# Substitutions in a nanobody against a bacterial methyltransferase domain-containing protein

The target is a bacterial methyltransferase domain-containing protein.

Target sequence: MDRKPEPELMDDEAQALAYAQADFSEAHDRFVALFTECFPGEPGSGVCLDLGCGPADVLVRFARAHPACRLDGVDGAPAMLALAECAVGAAHLQDRVRLIHGYLPGAELPGRDYDAVISNSLLHHLAVPAVLWETAKRYGRPGAALFVMDLLRPDTPARLDELVRRHAADAPSVLQRDFRNSLLAAYRPDEVKAQLEHAGLGSCRVSVISDRHWIAFGRL

Starting nanobody, numbered sequentially along the chain: QVQLQESGGGLVQAGGSLRLSCAASGYSISLFLMAWYRQAPGKEREFVAAILRDGSTGYADSVKGRFTISRDNAKNTVYLQMNSLKPEDTAVYYCAAAVRDRRYGMFYWGQGTQVTVSS

In silico complex, binder last:
């Protein structure tokens, strides 16, 4: 079935409170574990860029797993960066983590030649997916690790309904709706491979890692 | 929606102490990340301290060791104990409650309470 962009949503207190009670730790831990498997020993003492860092839950987990690295997290949402600032502070990571307010594609980041560029769950929000790949190429050094994880769009409405039942049955209805909308906005592995080829990143690999996620990884 | 009311600000001499309170209503503070920010005249609002839902705490370097954030879920109240105050701590102090949503997150602010530290 065809991609359907997420509806533009205003801040919703019921949605926010449902997210406050949700546990994303399994997926975020898996992101970090898969990066380490794909890029053993990296980034070492290098610098990592997290595109669309949100509240920094992945970023904090990544920083803990890679204690010698420095990290820049960028997000366009001011409230997400305020949450990220609090999380970084509570994790005692202010010396290694810098947070940057930036709306892609227009942001000018202070860093260059990052040793790794990572992203989790940003791509499905982008109607123009080239924004992610071109930003990664612009800021990553030649040969930098690229690691992106996102949702996989299901083939059929029946498959979509099954995924929502399997993974969100116990969640409030607002989270089930949001998960459904995110799956409809997601890209398929073959679409991601085509995006990578168009961006000159055709050596990067795309792997399905579960019934609802893929990873894209390789060298910039 | 959550509403936040700060109290406990005032004038204090350098080296003194104050305890700020932030009383919340509408929702339990246990659902939120709770934080203190401050804004000095002519400056941007800056992070001071946070307490996460799991109880872990973090501080800006400028206040670490001098300030302590805490909460009392039964009273639905967050505190900032400020010790060894310096003139540089002079600011309006804001309580904040934060929760993420899918894309943007939500941040709720109190009205602020003035802290003035005289030399």
């Amino acid at each position: 079935m065809d991609r359907k962009p997420e509806p533009e949503l205003m801040d919703d207190e019921a949605q926010a409170l449902a997210y406050a009670q949700a546990d994303f730790s399994e997926a975020h831990d898996r992101f970090v574990a898969l990066f380490t498997e794909c890029f053993p020993g990296e980034p070492g003492s290098g610098v990592c860029l997290d595109l669309g860092c949100g509240p920094a839950d992945v970023l904090v987990r990544f920083a803990r797993a890679h204690p010698a690295c420095r990290l820049d997290g960028v997000d366009g949402a001011p409230a997400m960066l305020a949450l990220a600032e609090c999380a970084v502070g509570a994790a005692h990571l202010q010396d290694r983590v810098r947070l940057i307010h930036g709306y892609l594609p227009g942001a000018e980041l202070p860093g260059r030649d990052y040793d790794a560029v990572i992203s989790n769950s940003l791509l499905h929000h982008l109607a123009v997916p080239a924004v992610l790949w071109e930003t990664a190429k612009r800021y990553g050094r030649p040969g930098a690790a690229l690691f992106v994880m996102d949702l996989l769009r299901p083939d059929t409405p029946a498959r979509l309904d099954e995924l929502v039942r399997r993974h969100a049955a116990d969640a409030p209805s607002v989270l089930q709706r949001d998960f459904r909308n995110s799956l409809l906005a997601a890209y398929r592995p073959d679409e991601v491979k085509a995006q990578l080829e168009h961006a000159g990143l055709g050596s990067c690999r795309v792997s399905v890692i579960s019934d609802r996620h893929w990873i894209a990884f390789g060298r910039l | 929606q959550v509403q936040l009311q700060e109290s406990g600000g005032g004038l204090v001499q350098a080296g003194g102490s104050l305890r700020l309170s932030c009383a919340a209503s509408g929702y339990s503070i246990s659902l939120f990340l709770m934080a203190w920010y401050r804004q000095a005249p002519g400056k941007e609002r800056e992070f001071v301290a946070a307490i996460l839902r799991d109880g872990s705490t973090g501080y800006a370097d400028s206040v670490k060791g001098r300030f302590t954030i805490s909460r009392d879920n039964a009273k639905n109240t967050v505190y900032l104990q400020m010790n060894s105050l310096k003139p540089e701590d002079t600011a309006v102090y804001y309580c904040a409650a934060a929760v993420r949503d899918r894309r943007y997150g939500m941040f709720y602010w109190g009205q602020g309470t003035q802290v003035t530290v005289s030399s």

All structures and changes in binding described here are computed predictions, not laboratory measurements.

## CDR2 and the helix around target C86

The first nanobody mutant is A50L/L52Q, and its computed binding goes down sharply. In the starting design, which serves as the template, A50 rests against target C86 and L52 against target A90. The mutant has no reliable placement on the target. Leucine may crowd a space suited to alanine, or glutamine may be too polar for its patch.

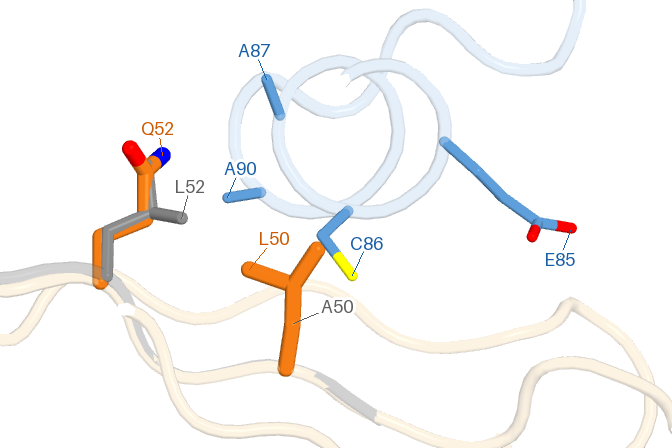
A50L/L52Q is overlaid on the template pose near target C86 and A90, with old side chains in gray, new ones in orange and target residues in blue. Only one of the repeated predictions is pictured each time, with dashes for its possible hydrogen bonds; the text follows the consensus of the predictions, so the two can differ.

## The CDR3 loop

With G105F/F107L, computed binding falls steeply. Template G105 lies close to target D11, A79, M80 and L83, while F107 meets target A82. No dependable complex is predicted. A ring may not fit where glycine stood, although this pair does not isolate that substitution.

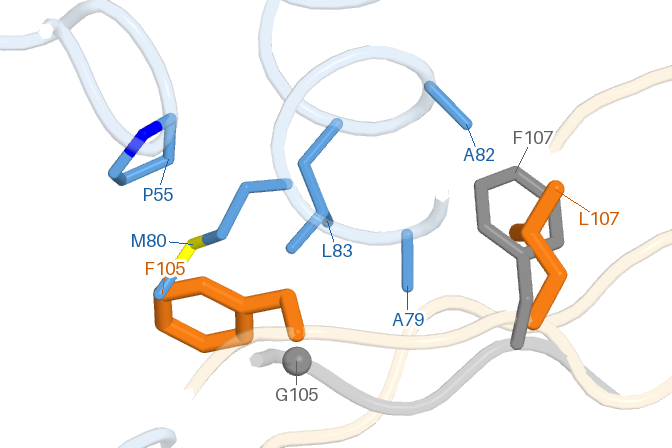
G105F/F107L is superimposed on the template pose beside target A79, M80, A82 and L83.

V99F/R100F sends computed binding far down. Template V99 sits against target A16 and A20, and R100 lies along target F24, P55 and M80. Two rigid rings may fit poorly in place of a compact valine and a flexible arginine, but the mutant's position is too uncertain to tell.

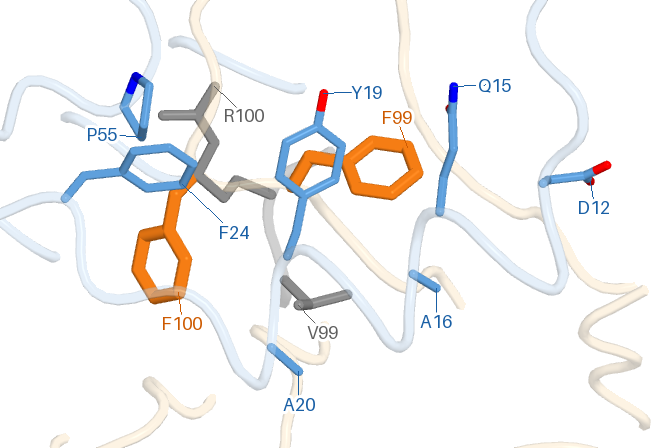
V99F/R100F is shown with target A16, A20, F24 and P55.

For R102P, computed binding drops greatly. The arginine contacts target Y19 and forms a salt bridge with target D178, whereas the mutant cannot be placed with confidence. Proline removes both reach and charge and restricts the backbone, any of which could contribute.

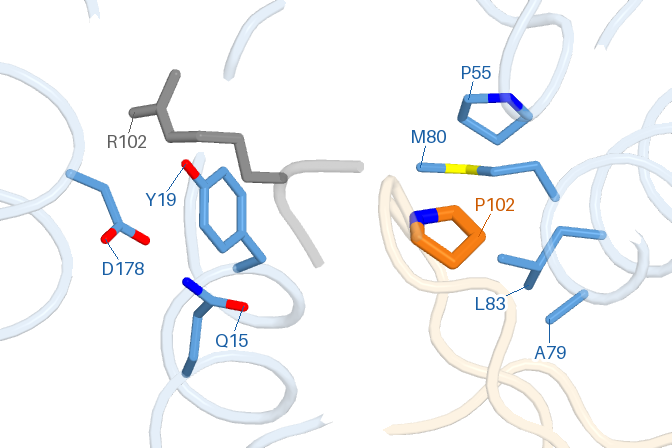
R102P is laid onto the template pose near target Y19 and D178.

Y104R raises computed binding. The tyrosine touches target A77 and shares a backbone hydrogen bond with target M80. Arginine instead lies against target L9 and forms a salt bridge with target D11, so a positive charge plausibly suits this acidic stretch. Although nanobody R53 loses its packing against target A20, this mutant becomes the template.

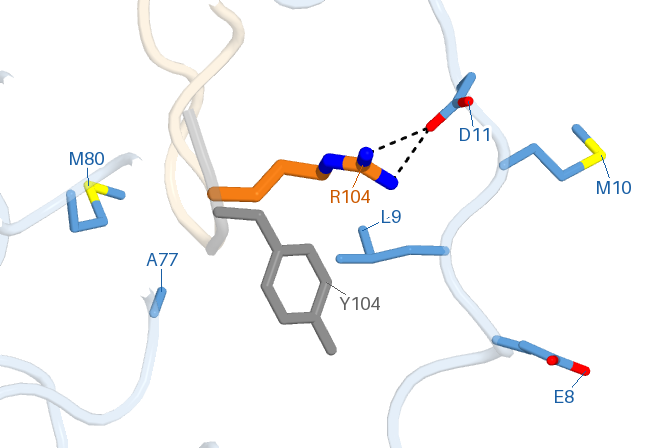
Y104R is shown with target L9, D11, A77 and M80.

## Contacts across the three loops

In A35V/R100K, computed binding goes down a long way, and the binding mode is unresolved. A35 in CDR1 only grazes target C86, while R100 now fits among target Y19, P55, M80 and L83. Lysine keeps the charge but lacks arginine's flat guanidinium group, which may matter for packing. The larger valine could also be responsible.

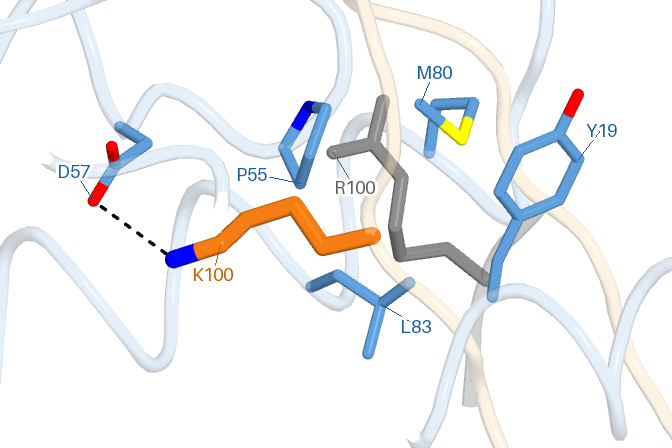
R100K is shown among target Y19, P55, M80 and L83.

F32L/T57W lowers computed binding sharply. F32 in CDR1 covers target L17, and T57 in CDR2 skirts target G89, A90 and H92. With no trustworthy model of the mutant complex, loss of the phenyl ring and crowding by tryptophan both remain possible causes.

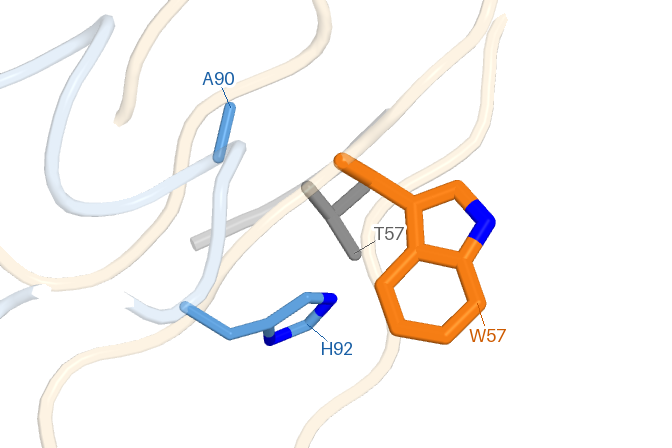
T57W appears beside target A90 and H92.

The triple mutant S56T/A98P/R100Q shows a large fall in computed binding and has no settled placement. Template S56 only brushes target A90, but A98 contacts target L83, as does R100. Proline could distort the base of CDR3, and glutamine gives up arginine's length and charge.

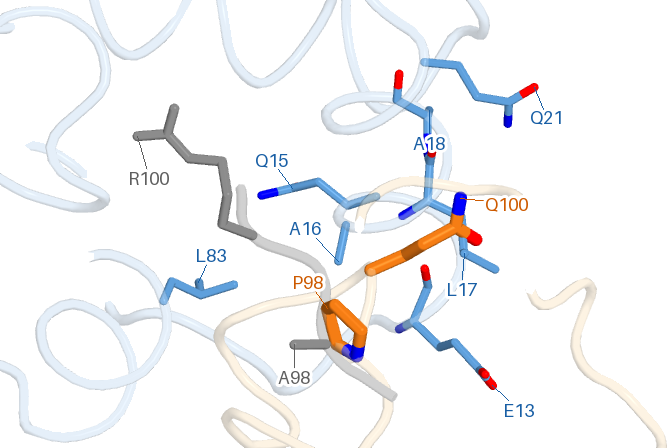
A98P and R100Q are overlaid on the template pose, with target A16, L17 and L83 among the residues drawn.

With R100M/R102D, computed binding plunges. Template R102 pairs with target D178 and hydrogen bonds to target S182, so aspartate would put one negative charge near another. Methionine also removes the guanidinium group at position 100. Neither explanation can be checked, because the predicted complex is unreliable.

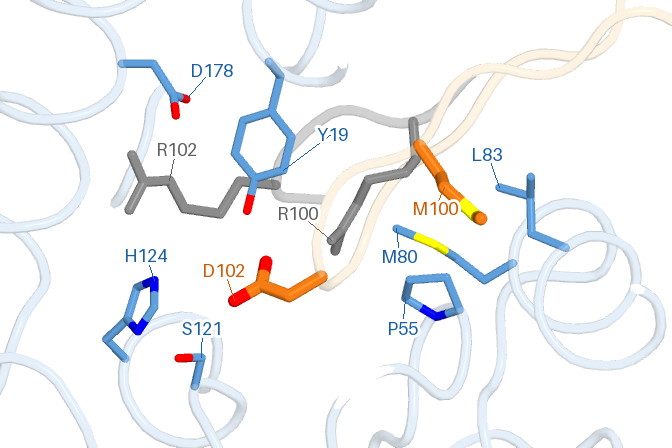
R100M/R102D is superimposed on the template pose near target Y19, P55, M80 and D178.

R100I/R104Y takes computed binding far below the template's, leaving no credible pose. Restoring tyrosine removes the charge that pairs with target D11. Because the starting design docks with that tyrosine, the short, branched isoleucine probably contributes as well.

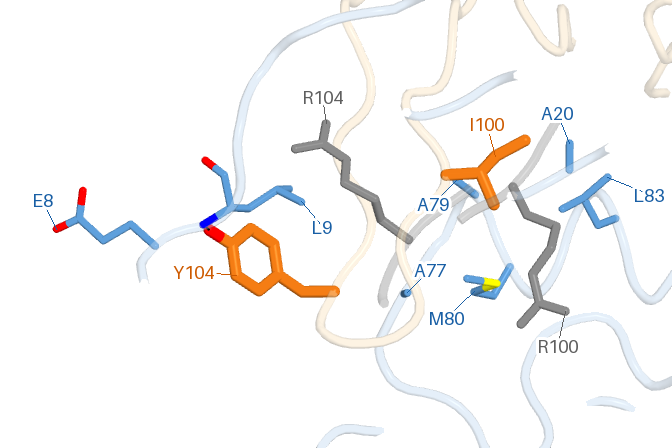
R100I/R104Y is shown with target L9, A77, M80 and L83.

For F32E, computed binding goes down heavily. Phenylalanine packs against target L17, but glutamate finds no lasting partner. The nanobody shifts: its Q1 and V2 lose backbone hydrogen bonds to target E13, while its L33 picks up target A82. A carboxylate appears ill suited to this nonpolar spot, and Y104R remains the template.

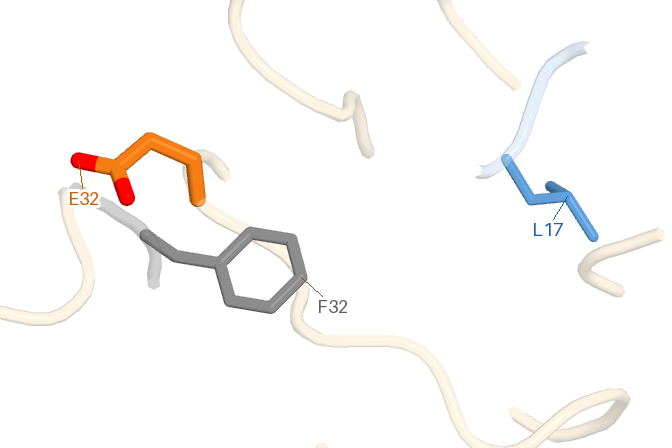
F32E is shown next to target L17.

## CDR3 around target Y19, and the CDR2 edge

With T57I/D101L, computed binding goes up. Position 57 stays at the margin of the interface. At 101, leucine trades aspartate's hydrogen bond to target Q15 for packing on that residue, and keeps contact with target A16 and Y19. Removing a negative charge near target D11 may help, though neither substitution is tested alone.

Elsewhere, nanobody Y27 and R53 gain hydrogen bonds to target E13 and the target A22 backbone, respectively, while nanobody F32 loses its contact with target L17. Both substitutions enter the template.

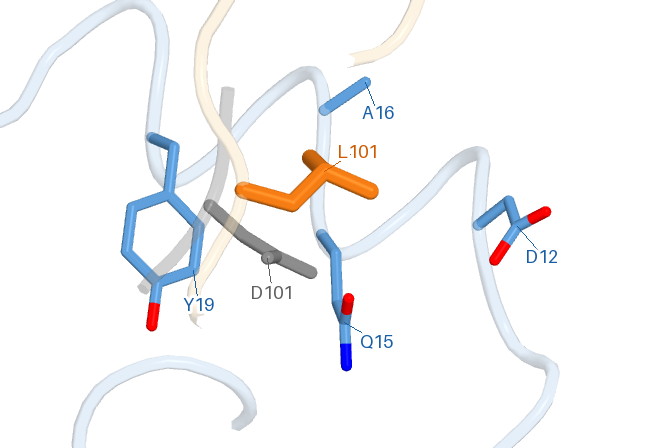
D101L is shown against target Q15, A16 and Y19.

M106Y brings computed binding down sharply. Methionine lies against target D12, whereas tyrosine contacts target A16. The new hydrogen bonds from nanobody Y27 and R53 disappear, as does a salt bridge from nanobody R104 to target D12. Despite a few gained contacts, the stiff ring seems to disturb the surrounding polar network.

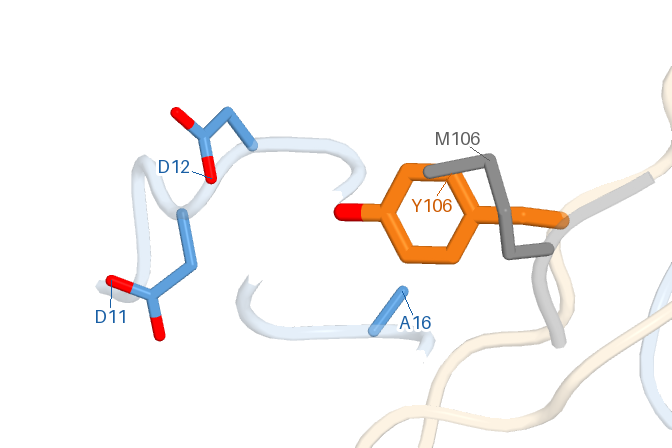
M106Y appears with target D11, D12 and A16.

In L101G/R102K/F107L, computed binding rises. Glycine gives up most of leucine's packing. K102 retains arginine's contacts with target Y19 and D178 and its salt bridge, which in this template is to target E6. It adds packing on target H125 and hydrogen bonds to target S182, to the target D178 backbone and, through its own backbone, to target D11.

L107 keeps target A79 and A82 but exchanges target L83 for P78, and nanobody L31 and F32 regain target L17. Glycine may let the loop settle around the lysine, but the individual effects cannot be separated. All three substitutions are carried forward.

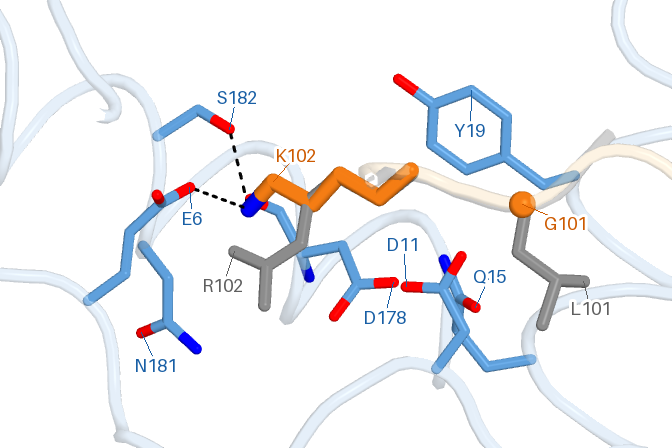
L101G and R102K are shown with target E6, D11, Y19, D178 and S182.

R100A/G101D lowers computed binding. Alanine still touches target P55 and M80 but loses arginine's contacts with target Y19 and A20. Aspartate gains packing on target A16, yet returns a negative charge to an acidic neighborhood. Either substitution could account for the decline.

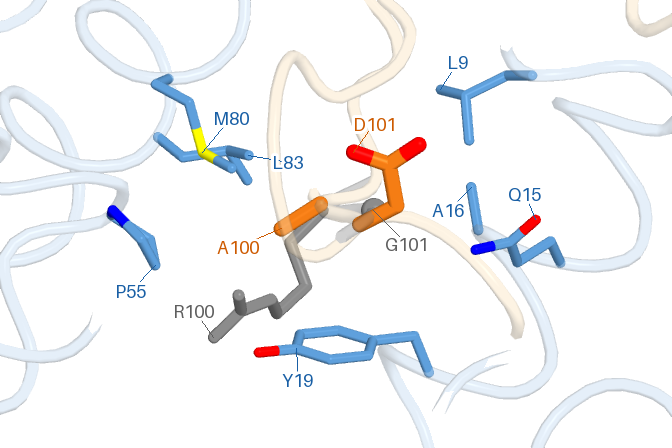
R100A/G101D is shown with target A16, Y19, P55 and M80.

With R100I alone, computed binding goes down steeply. Isoleucine keeps target P55 and adds L83, but no longer contacts target Y19, A20 or M80. Nanobody K102 also loses its packing on target H125. This isolates the importance of position 100 and suggests that hydrophobicity cannot replace arginine's reach and shape.

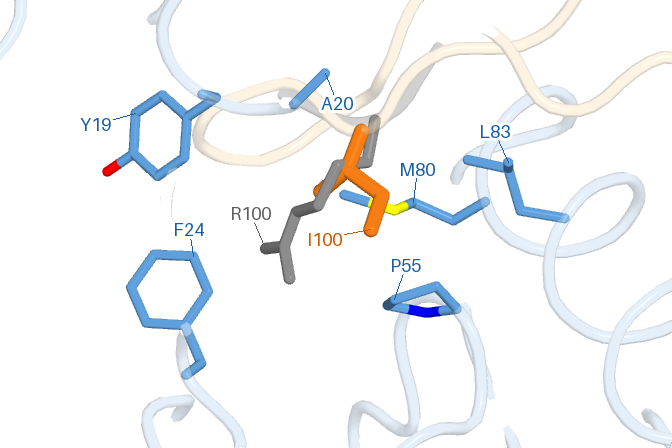
R100I appears among target Y19, A20, P55, M80 and L83.

For L52K/K102F, computed binding goes down. K52 keeps target C86 but loses target A90, and nanobody Y37 loses its hydrogen bond to target E85. F102 packs broadly against target E6, M10, Y19, H125 and D178, without lysine's salt bridge or hydrogen bonds. Packing may be a poor exchange for those polar bonds, although K52 could share the blame. The template stays unchanged.

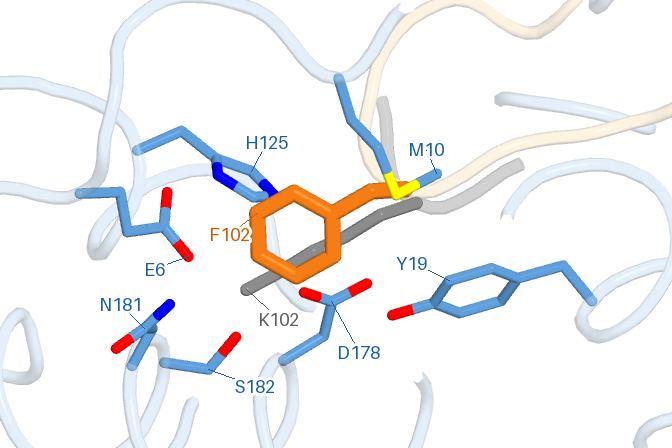
K102F is shown with target E6, M10, Y19, H125 and D178.

## The whole interface

The best design is T57I/D101G/R102K/Y104R/F107L, with computed binding far above that of the start.

Its sequence is: QVQLQESGGGLVQAGGSLRLSCAASGYSISLFLMAWYRQAPGKEREFVAAILRDGSIGYADSVKGRFTISRDNAKNTVYLQMNSLKPEDTAVYYCAAAVRGKRRGMLYWGQGTQVTVSS

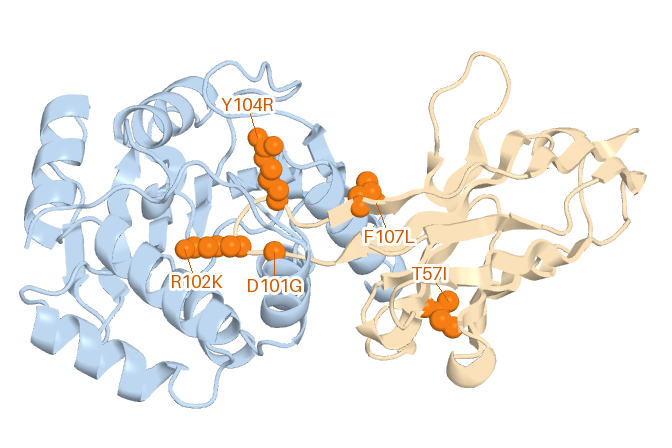
The whole complex shows the target in pale blue and the nanobody in pale orange, with side chains that differ from the start as orange spheres.

The predictions favor a positively charged CDR3. Position 100 prefers arginine, spread over target Y19, A20, P55 and M80, and every mutant that replaces it has lower computed binding. Position 102 suits lysine or arginine near target E6 and D178. Arginine is favored over tyrosine at 104, although in the final model it bonds to target D11 through its backbone, as do nanobody residues 102, 103 and 105. The improved designs accept uncharged leucine or glycine at 101 and leucine at 107, while methionine is preferred to tyrosine at 106.

Around this loop, the predictions favor keeping nonpolar contacts: nanobody L31 and F32 on target L17, and nanobody L33, A50, L52 and A98 along target L83, C86 and A90. Single substitutions argue against glutamate at nanobody position 32, isoleucine at 100 and proline at 102. Combined substitutions argue more tentatively against acidic residues at 101 or 102, polar residues at 52 and added bulk at 50, 99 or 105.